# Reading a Minibinder Interface on the ChsH2 OB-Fold Domain

The target is the C-terminal OB-fold domain-containing protein ChsH2, from Sphingomonadaceae.

Target sequence: MAPFVPVPDILSQPYWDGCRNHVITVQQCRSCGRKRHRPAAGCHWCGGQDVDWVELSGRGTLYTYTVVHRAFHPSLADEVPYVVGLVAAEEDPTVRFHTRIMECDPADVRVGMNLDVLFREETDGIVLPYWRPSAA

Starting binder: GEINRMEITDDGVKFQDEDGNVYEAKADKDPEELIEQLQKIAEKNPPAKELVELLIEEIEWYLQ

Predicted structure:
């Protein structure tokens, strides 16, 4: 899988804690109610600094995607072709995850298809979310 | 129209819009030059911007 894993920091730690428990969590601004996937100290809409961490269902739809046939790193040599995409959360489509779409033939991937999250433990105990087609 | 998907190969980048039309551009072997080319493609093709940015982020992840 990917040889690089994110380095958790104090802003992102609750997200990574959620991943270890196989749950997607995002920040929700207490002042304006908007959700964001990428943690930030201040809300870029309203400037509020208080947040709740909220759990999402782990369901979403494919907003857009790219099929990657070119291995940009040696660790990808056995994985191409693969699909990277933006997954829109079912609870709030403005929340989108940059992720890899797994467990499907790249030829079958379509914008708007239903996806479910899955979690894999990578190196150093980091658990990463990936997404796969929902069962029919 | 809206650009629905993109593919990147050793030969270049292909885009496909919602009507099924395919557009192609040759891509540099050097990942940093490829990112610059992709940025220019996004500037010239606003409907492809989100797809191009997704690919750029993927490439940058592996260049760290």
């Amino acid at each position: 899988m990917a040889p690089f894993v994110p380095v958790p920091d104090i802003l992102s730690q609750p997200y990574w804690d959620g991943c270890r428990n196989h749950v997607i969590t995002v920040q929700q601004c207490r002042s304006c109610g908007r959700k964001r996937h990428r943690p930030a100290a201040g809300c870029h809409w309203c400037g509020g600094q208080d947040v709740d961490w909220v759990e999402l269902s782990g369901r979403g739809t494919l907003y857009t995607y790219t099929v990657v046939h070119r291995a940009f790193h040696p660790s990808l040599a056995d994985e191409v072709p693969y699909v990277v995409g933006l997954v829109a959360a079912e609870e709030d489509p403005t929340v989108r995850f940059h992720t890899r779409i797994m467990e499907c033939d790249p030829a079958d991937v379509r914008v708007g298809m239903n996806l479910d999250v899955l979690f894999r433990e990578e190196t150093d105990g980091i658990v990463l979310p990936y997404w796969r087609p929902s069962a029919a | 129209g809206e650009i629905n998907r993109m593919e990147i190969t050793d030969d270049g980048v292909k885009f496909q819009d919602e009507d099924g039309n395919v557009y192609e551009a040759k891509a540099d072997k050097d990942p940093e030059e490829l990112i610059e080319q992709l940025q220019k493609i996004a500037e010239k093709n606003p409907p492809a911007k989100e797809l191009v940015e997704l690919l750029i982020e993927e490439i940058e992840w592996y260049l760290q």

The structures and the outcomes below are all computed, a model's predictions of binding, and none of them has been measured.

## 1. Leucine in place of Arg5 and Glu7

Start on the binder's first strand. This mutant carries two mutations: leucine in place of Arg5 and leucine in place of Glu7. In the parent sequence, Arg5 lies against the target's Tyr65, while Glu7 rests on Val67 and hydrogen-bonds to His69. For binding to the target, is the double-leucine variant an upgrade or a downgrade?

Result: A downgrade, and a large one, by prediction. The parent sequence stays as it was.

The model cannot settle on a trustworthy placement for this mutant, so there are no new contacts to read. A likely factor is that two charged side chains become greasy ones, and leucine cannot hydrogen-bond to His69. The pair was tested together, so the blame cannot be divided.

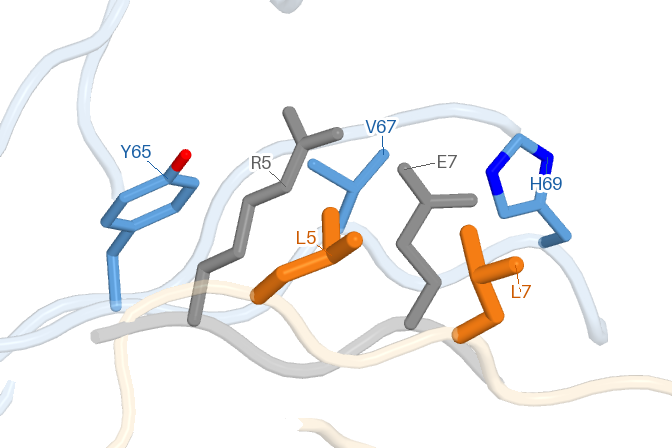
Leucine in place of Arg5 and Glu7, with the old side chains in gray, the new ones in orange and the target's Tyr65, Val67 and His69 in blue. Only one of the repeated predictions is pictured each time, with dashes for its possible hydrogen bonds; a bond that most other predictions lack is treated as absent in the text.

## 2. Tyrosine in place of Leu54 and Trp61

Move to the binder's second helix. Leu54 nestles among the target's Tyr65, Val84, Gly85, Leu86 and His98. Trp61, further along, covers Phe4, Val5 and Pro6. Both become tyrosine. If these two mutations were made, would binding to the target suffer?

Result: No, binding is predicted to improve. Both tyrosines are carried forward into the new parent sequence.

Tyr54 now lies against the target's Pro6, Arg38 and His98 and hydrogen-bonds to Arg38. Tyr61 reaches Met1, Ala2, Pro3 and Phe4, and its side chain hydrogen-bonds to the backbone of Ala2. Tyrosine probably suits these spots because it offers both an aromatic ring and a polar hydroxyl. The gain belongs to the pair.

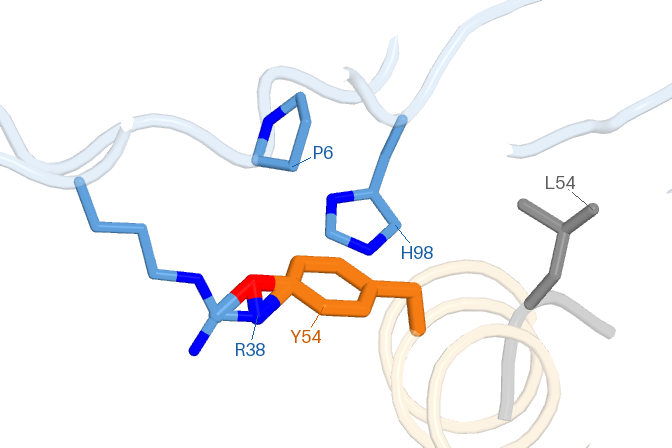
Tyrosine in place of Leu54, with the old binder laid onto the new pose, beside the target's Pro6, Arg38 and His98.

## 3. Isoleucine in place of Met6

Met6 sits mid-strand. Its side chain rests on the target's Thr66, and its backbone pairs with that of Val67. The mutation is isoleucine in place of Met6, one greasy residue for another. Is it harmful or helpful?

Result: Harmful, apparently; the model predicts weaker binding than for the parent sequence, which is kept.

Ile6 holds the same contacts, Thr66 and the backbone pairing with Val67, and the neighboring Ile8 even gains contact with the target's Phe72. The contacts therefore don't explain the loss. Isoleucine is stiffer and branches close to the backbone, which may fit less well, but that is only a guess.

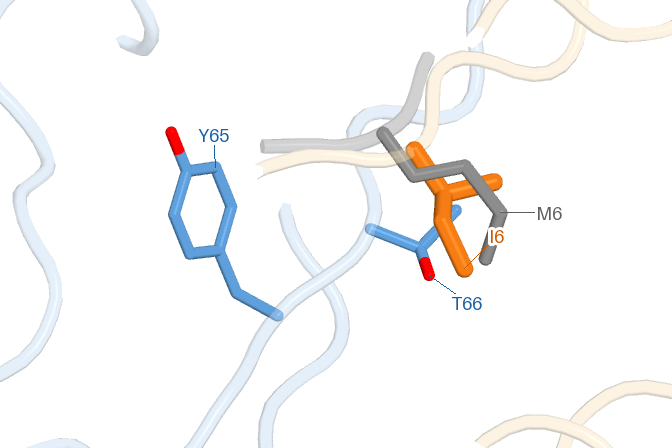
Isoleucine in place of Met6, near the target's Tyr65 and Thr66.

## 4. Methionine in place of Tyr54

Back to helix 2, where Tyr54 touches the target's Pro6, Arg38 and His98 and hydrogen-bonds to Arg38. This mutant has methionine in place of Tyr54. Quick question: does that make the binder bind the target better?

Result: No, it is predicted to bind far worse. Tyr54 stays in the parent sequence.

Met54 settles against the target's Tyr65, Val84, Gly85, Leu86 and His98, so it is hardly short of neighbors. What it lacks is the aromatic ring and the hydrogen bond to Arg38, and that is the likeliest reason for the drop. Here a single mutation isolates the effect.

## 5. Asparagine in place of Asp30, lysine in place of Glu58

Asp30 sits in a loop and only grazes the target's Arg70. Glu58, on helix 2, lies against Phe4 and forms a salt bridge with Arg100. The mutations are asparagine in place of Asp30 and lysine in place of Glu58. What does this pair do to affinity for the target?

Result: It lowers it, the model predicts. The parent sequence is unchanged.

Asn30 grazes Arg70 just as before. Lys58 keeps Phe4 and adds Tyr82, but the salt bridge is gone. A positive lysine near the target's positive Arg100 is a plausible culprit, though the two mutations were not separated.

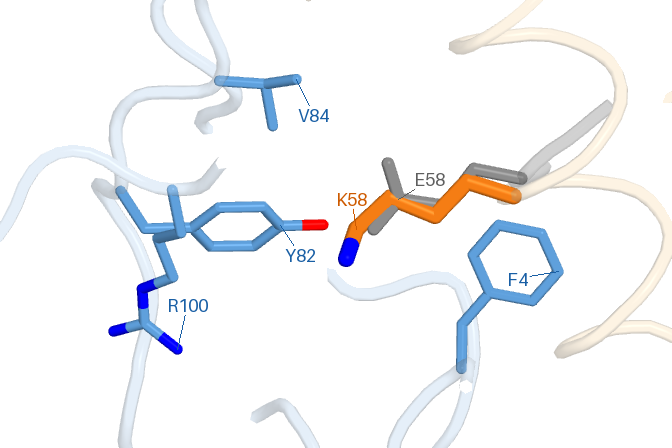
Lysine in place of Glu58, near the target's Phe4, Tyr82, Val84 and Arg100.

## 6. Glutamate in place of Asn4, methionine in place of Leu51

Asn4 opens the first strand, with only light contact to the target's Tyr65 and Val111. Leu51, on helix 2, is buried against Thr64, Tyr65, Val84, Gly85 and Leu86. The mutations are glutamate in place of Asn4 and methionine in place of Leu51. For binding to the target, is the variant an upgrade or a downgrade?

Result: An upgrade, by prediction. Glu4 and Met51 join the parent sequence.

The backbone at Glu4 now hydrogen-bonds to the target's Thr64, and the residue leans on Val111. Met51 keeps most of leucine's neighbors but leaves Val84. Elsewhere, Glu58 loses its salt bridge with Arg100. Methionine's greasy, flexible chain plausibly suits the pocket, but nothing here tells us which mutation brings the gain.

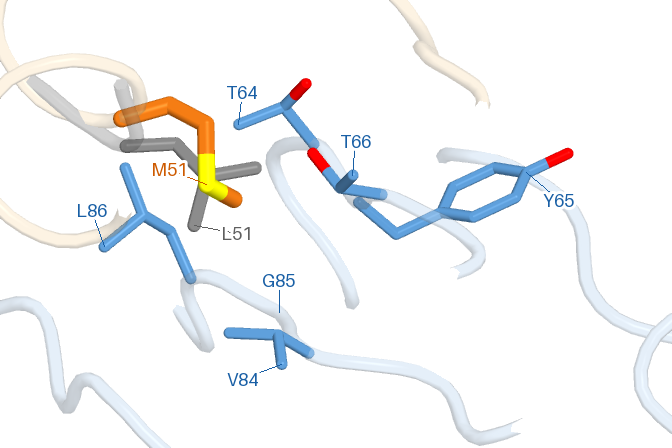
Methionine in place of Leu51, among the target's Thr64, Tyr65, Thr66, Val84, Gly85 and Leu86.

## 7. Proline in place of Lys29, methionine in place of Glu58

Lys29 is a loop residue whose backbone hydrogen-bonds to the target's Arg70. Glu58 now touches only Phe4. The mutations are proline in place of Lys29 and methionine in place of Glu58. If both were made, would binding to the target suffer?

Result: No, it is predicted to hold steady. With no gain to keep, the parent sequence stands.

Pro29 retains the backbone hydrogen bond to Arg70. Met58 spreads over the target's Phe4, Phe72, Tyr82 and Val84, while Glu7 loses its contact with His69. Greasy methionine probably finds congenial company among those residues, yet the extra contact brings no predicted benefit.

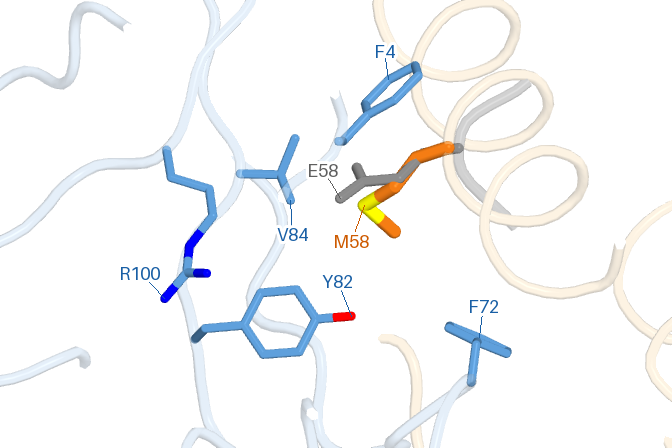
Methionine in place of Glu58, with the target's Phe4, Phe72, Tyr82, Val84 and Arg100.

## 8. Arginine in place of Lys29, glutamine in place of Leu34

Lys29's backbone still bonds to the target's Arg70. Leu34, on the first helix, rests against the target's Phe72. The mutations are arginine in place of Lys29 and glutamine in place of Leu34. Is the pair harmful or helpful?

Result: Harmful, apparently, with weaker predicted binding. The parent sequence is retained.

Arg29 keeps the backbone bond. Gln34 still touches Phe72 and gains a hydrogen bond to Arg70, but Tyr62 and Leu63 both lose their hold on Phe72. Polar glutamine is probably a poorer partner for that greasy ring than leucine, though arginine's share is unknown.

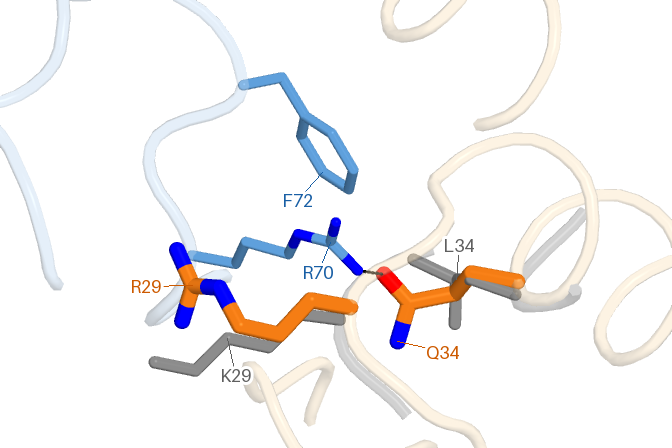
Arginine in place of Lys29 and glutamine in place of Leu34, near the target's Arg70 and Phe72.

## 9. Tryptophan in place of Leu34, tyrosine in place of Leu55

Leu34 meets the target's Phe72 again, and Leu55, on helix 2, sits over Thr66. Now both grow: tryptophan in place of Leu34 and tyrosine in place of Leu55. Quick question: does this make the binder bind the target better?

Result: No, it is predicted to bind much worse. Both leucines stay.

Trp34 covers the target's Arg70 and Phe72, and Tyr55 shifts to Val68 and Phe72. Meanwhile Glu50 loses its salt bridge with Arg96, and Tyr62 loses Phe72. The added bulk may crowd the interface; the pair doesn't show which ring matters more.

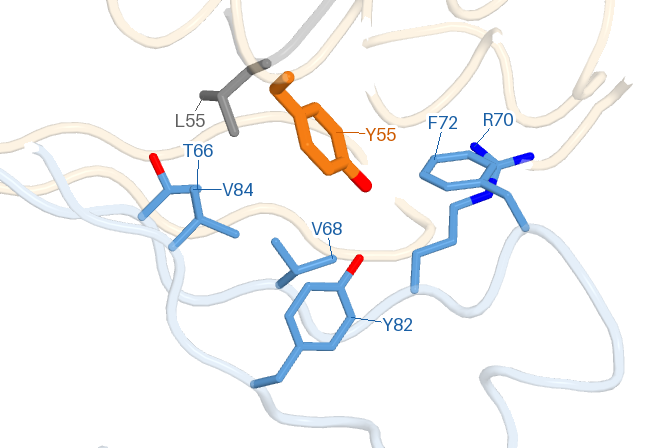
Tyrosine in place of Leu55, with the target's Thr66, Val68, Arg70, Phe72, Tyr82 and Val84.

## 10. Histidine in place of Glu50 and Tyr54

Both positions are on helix 2. Glu50 touches the target's Leu86 and forms a salt bridge with Arg96. Tyr54 lies against Arg38 and His98. Each becomes histidine. What does the double mutation do to affinity for the target?

Result: It leaves it about unchanged, the model predicts. The parent sequence carries on as before.

His50 makes only slight contact with the target's His98, and the salt bridge with Arg96 disappears. His54 touches Phe4 and His98. Histidine may serve at position 54 because it, too, is a polar aromatic, but a gain at one site could be hiding a loss at the other.

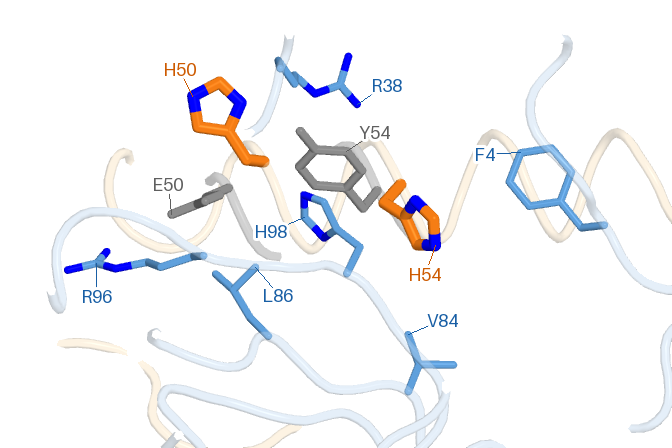
Histidine in place of Glu50 and Tyr54, with the target's Phe4, Arg38, Val84, Leu86, Arg96 and His98.

## 11. Tyrosine in place of Asp10

Asp10 lies in the loop after the first strand, at the fringe of the target's Arg70. The mutation is tyrosine in place of Asp10. For binding to the target, is this variant an upgrade or a downgrade?

Result: A downgrade, by prediction. Asp10 remains in the parent sequence.

Tyr10 brushes the target's His69 and Arg70 without a firm contact to either. The likeliest cost is the loss of a negative charge near the positive Arg70, although such slight contacts make this a tentative reading.

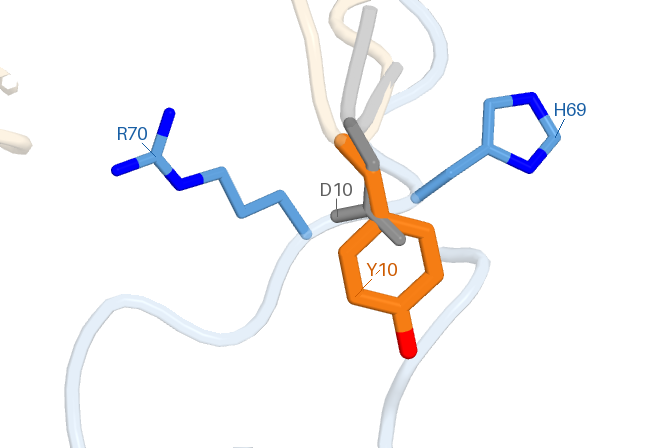
Tyrosine in place of Asp10, near the target's His69 and Arg70.

## 12. Tryptophan in place of Arg5

Arg5 both lies against the target's Tyr65 and hydrogen-bonds to it. The mutation is tryptophan in place of Arg5. If it were made, would binding to the target suffer?

Result: No, it is expected to hold steady. The parent sequence keeps Arg5.

Trp5 still covers Tyr65, but without the hydrogen bond. Contact between two aromatic side chains may make up for what is lost. Position 5 thus seems able to use either residue.

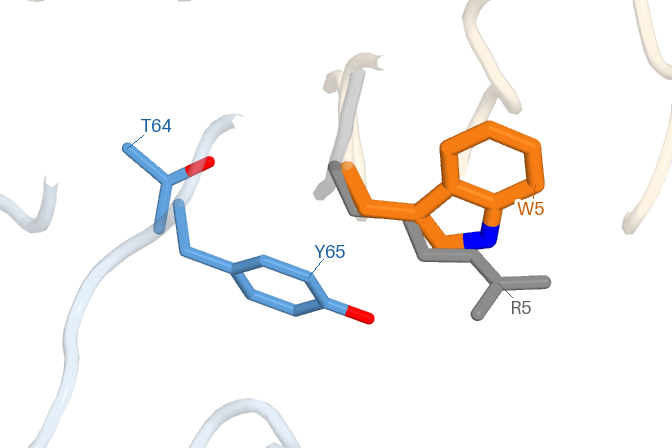
Tryptophan in place of Arg5, beside the target's Thr64 and Tyr65.

## 13. Aspartate in place of Glu7

Glu7 rests against the target's Val67 and His69. The mutation is aspartate in place of Glu7, which keeps the negative charge on a shorter side chain. Is it harmful or helpful?

Result: Helpful, apparently, with better predicted binding. Asp7 enters the parent sequence.

Asp7 gives up Val67 but keeps His69 and now hydrogen-bonds to it. Nearby, the binder's Thr9 also comes into contact with His69. The shorter acid probably suits this polar partner better, and as the only mutation made, it earns the credit.

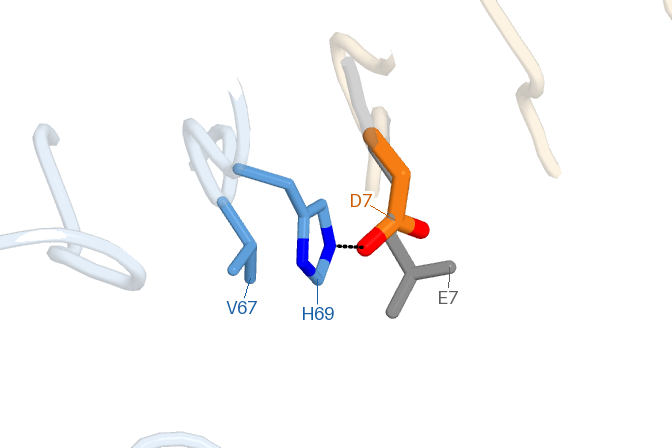
Aspartate in place of Glu7, with the target's Val67 and His69.

## 14. Serine in place of Asp30

Asp30 sits in the loop near the target's Arg70, with hardly any contact. The mutation is serine in place of Asp30. Quick question: does it make the binder bind the target better?

Result: No, predicted binding stays about the same. Asp30 is kept.

Ser30 has the same faint contact with Arg70, while the neighboring Lys29 loses its backbone hydrogen bond to that residue. A side chain that does so little at the interface can probably be exchanged at little cost.

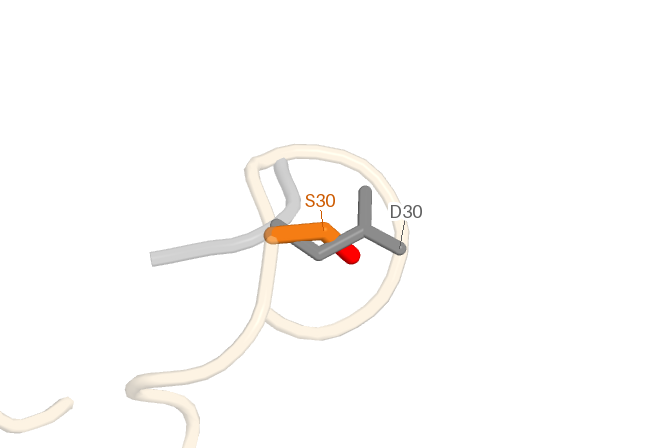
Serine in place of Asp30, where no target residue is close enough to be drawn.

## 15. Isoleucine in place of Met6, proline in place of Lys29

Met6 rests on the target's Thr66, its backbone paired with Tyr65 and Val67. Lys29's backbone bonds to Arg70. The mutations are isoleucine in place of Met6 and proline in place of Lys29. What do they do to affinity for the target?

Result: They lower it, the model predicts. The parent sequence is unchanged.

Every one of those contacts survives, and Glu58 even gains a hydrogen bond to the target's His98, so the contacts don't explain the loss. Isoleucine is the likelier suspect: it was harmful alone in mutant 3, whereas Pro29 came without a loss in mutant 7.

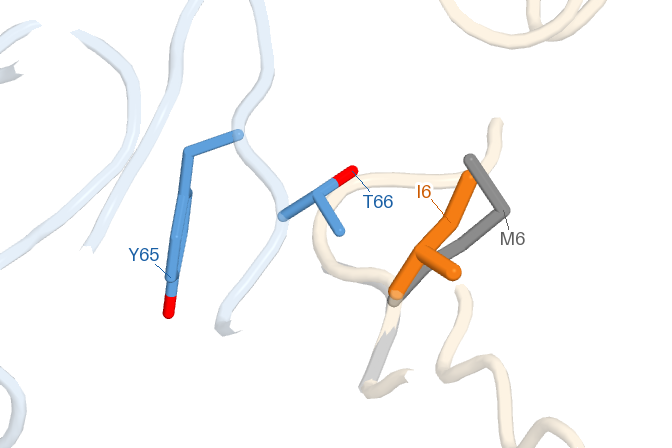
Isoleucine in place of Met6, with the target's Tyr65 and Thr66.

## 16. Leucine in place of Ile3, glutamate in place of Tyr62

Ile3, just ahead of the first strand, skims the target's Thr64. Tyr62, near the end of helix 2, touches Met1, Phe4, Phe72, His73 and Leu76, and its side chain hydrogen-bonds to the backbone of Phe4. The mutations are leucine in place of Ile3 and glutamate in place of Tyr62. Is the variant an upgrade or a downgrade for binding to the target?

Result: A downgrade, by prediction. Ile3 and Tyr62 both stay.

Leu3 gains firmer contact with Thr64, including a backbone hydrogen bond. Glu62 keeps only Phe72 and His73, and the neighboring Tyr61 loses its contacts with Ala2. A charged side chain is probably a poor match for this largely greasy patch, though the pair is not separated.

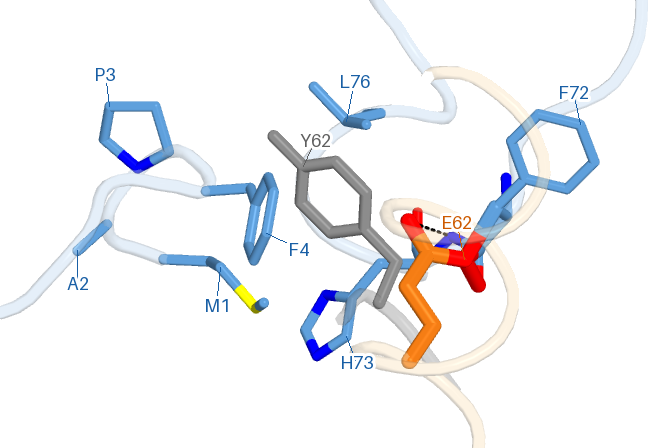
Glutamate in place of Tyr62, with the target's Met1, Ala2, Pro3, Phe4, Phe72, His73 and Leu76.

## 17. Asparagine in place of Asp7, threonine in place of Ile8

Asp7 hydrogen-bonds to the target's His69. Ile8 sits against Thr66 and Phe72, its backbone paired with Val67 and His69. The mutations are asparagine in place of Asp7 and threonine in place of Ile8. If both were made, would binding to the target suffer?

Result: Yes, binding is predicted to suffer badly. The parent sequence is kept.

Asn7 and Thr8 are left with only glancing contacts, and the backbone pairing at position 8 is gone. Glu4 and Arg5 lose their contacts too, while the backbones of Lys14 and Gln16 bond to the target's Thr66 and Thr64 instead. Losing a negative charge and a greasy side chain together may loosen the strand; which matters more is open.

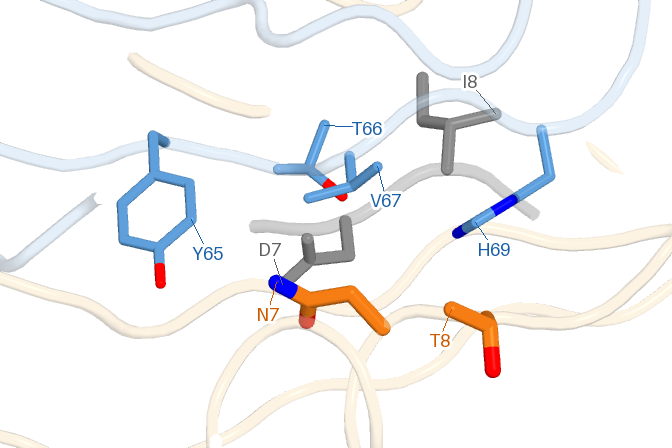
Asparagine in place of Asp7 and threonine in place of Ile8, with the old binder laid onto the new pose, near the target's Tyr65, Thr66, Val67 and His69.

## 18. Serine in place of Ile8, glutamine in place of Leu63

Ile8 has the same contacts as before, with Thr66, Val67, His69 and Phe72. Leu63, near the end of helix 2, also meets the target's Phe72. The mutations are serine in place of Ile8 and glutamine in place of Leu63. Is the pair harmful or helpful?

Result: Harmful, apparently, and the predicted loss is large. Ile8 and Leu63 remain.

Ser8 holds no lasting contact with the target. Gln63's side chain hydrogen-bonds to the backbone of Phe72. Glu4 and Arg5 again lose their contacts, and Lys14 again bonds to Thr66 through its backbone. Small, polar serine probably cannot replace isoleucine's greasy contact, though glutamine may contribute to the loss.

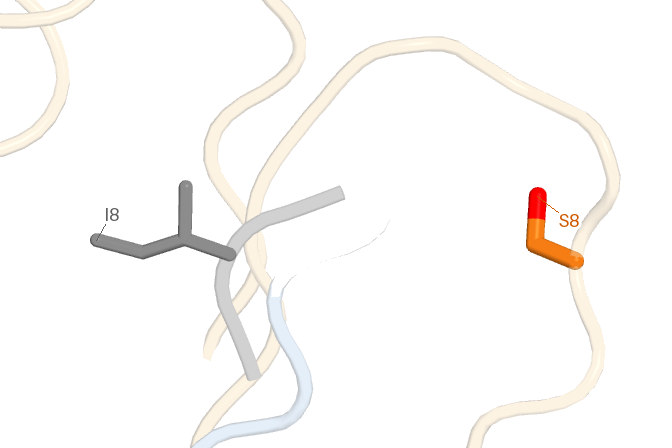
Serine in place of Ile8, with the old binder laid onto the new pose and no target residue close enough to be drawn.

## 19. Isoleucine in place of Met6, in the current parent

Met6 still rests on the target's Thr66 and pairs with Tyr65 and Val67 through its backbone. The mutation is isoleucine in place of Met6, now alone in a parent sequence that carries Asp7. Quick question: does it make the binder bind the target better?

Result: No, it is predicted to bind worse. Met6 is kept.

Ile6 reproduces the old contacts, and Met51 adds the target's Val84. Once more, the contacts don't account for the loss; a subtle difference in shape is possible but unproven.

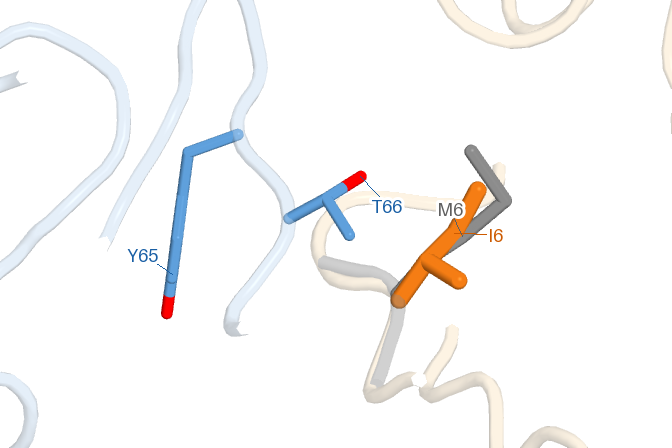
Isoleucine in place of Met6, with the target's Tyr65 and Thr66.

## The best design, and what this target wants

The best design is the parent sequence that emerged from mutant 13. It carries Glu4, Asp7, Met51, Tyr54 and Tyr61, and it is predicted to bind far better than the starting binder.

Final binder: GEIERMDITDDGVKFQDEDGNVYEAKADKDPEELIEQLQKIAEKNPPAKEMVEYLIEEIEYYLQ

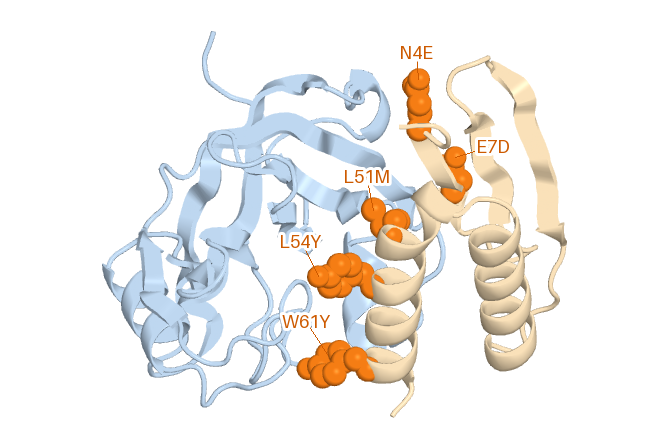
The whole final complex, with the target in pale blue, the binder in pale orange and the side chains that differ from the start shown as orange spheres.

So what do the predictions favor? On the first strand, they favor a greasy residue at position 8, against the target's Thr66 and Phe72; both polar replacements came with large losses, each alongside a second mutation. Position 6 prefers methionine to isoleucine, for reasons the contacts don't show. Position 7 favors a short acid facing His69. Position 5 accepts arginine or tryptophan over Tyr65.

On helix 2, position 54 favors a polar aromatic near Arg38 and His98. Tyrosine serves well, histidine was tolerated in a pair, and methionine was costly. Tyrosines at 61 and 62 suit the target's first few residues, and Tyr62 also reaches Phe72 and Leu76; glutamate at 62 came with a loss. Methionine at 51 arrived in a winning pair with Glu4. At 58, glutamate or methionine seems acceptable, while lysine, near Arg100, is best avoided.

Around Phe72, leucines at 34 and 63 are the safer choice, as is Leu55 over Thr66. The polar or bulkier replacements tried there all sat in losing pairs, so the evidence is suggestive only. In the loops, Asp10 is worth keeping near Arg70, whereas position 30 tolerates serine and position 29 probably tolerates proline.

The broad lesson is to match greasy with greasy, place acids near the target's histidine and arginines, and use tyrosine where a surface is both greasy and polar. More contacts alone do not guarantee a better prediction.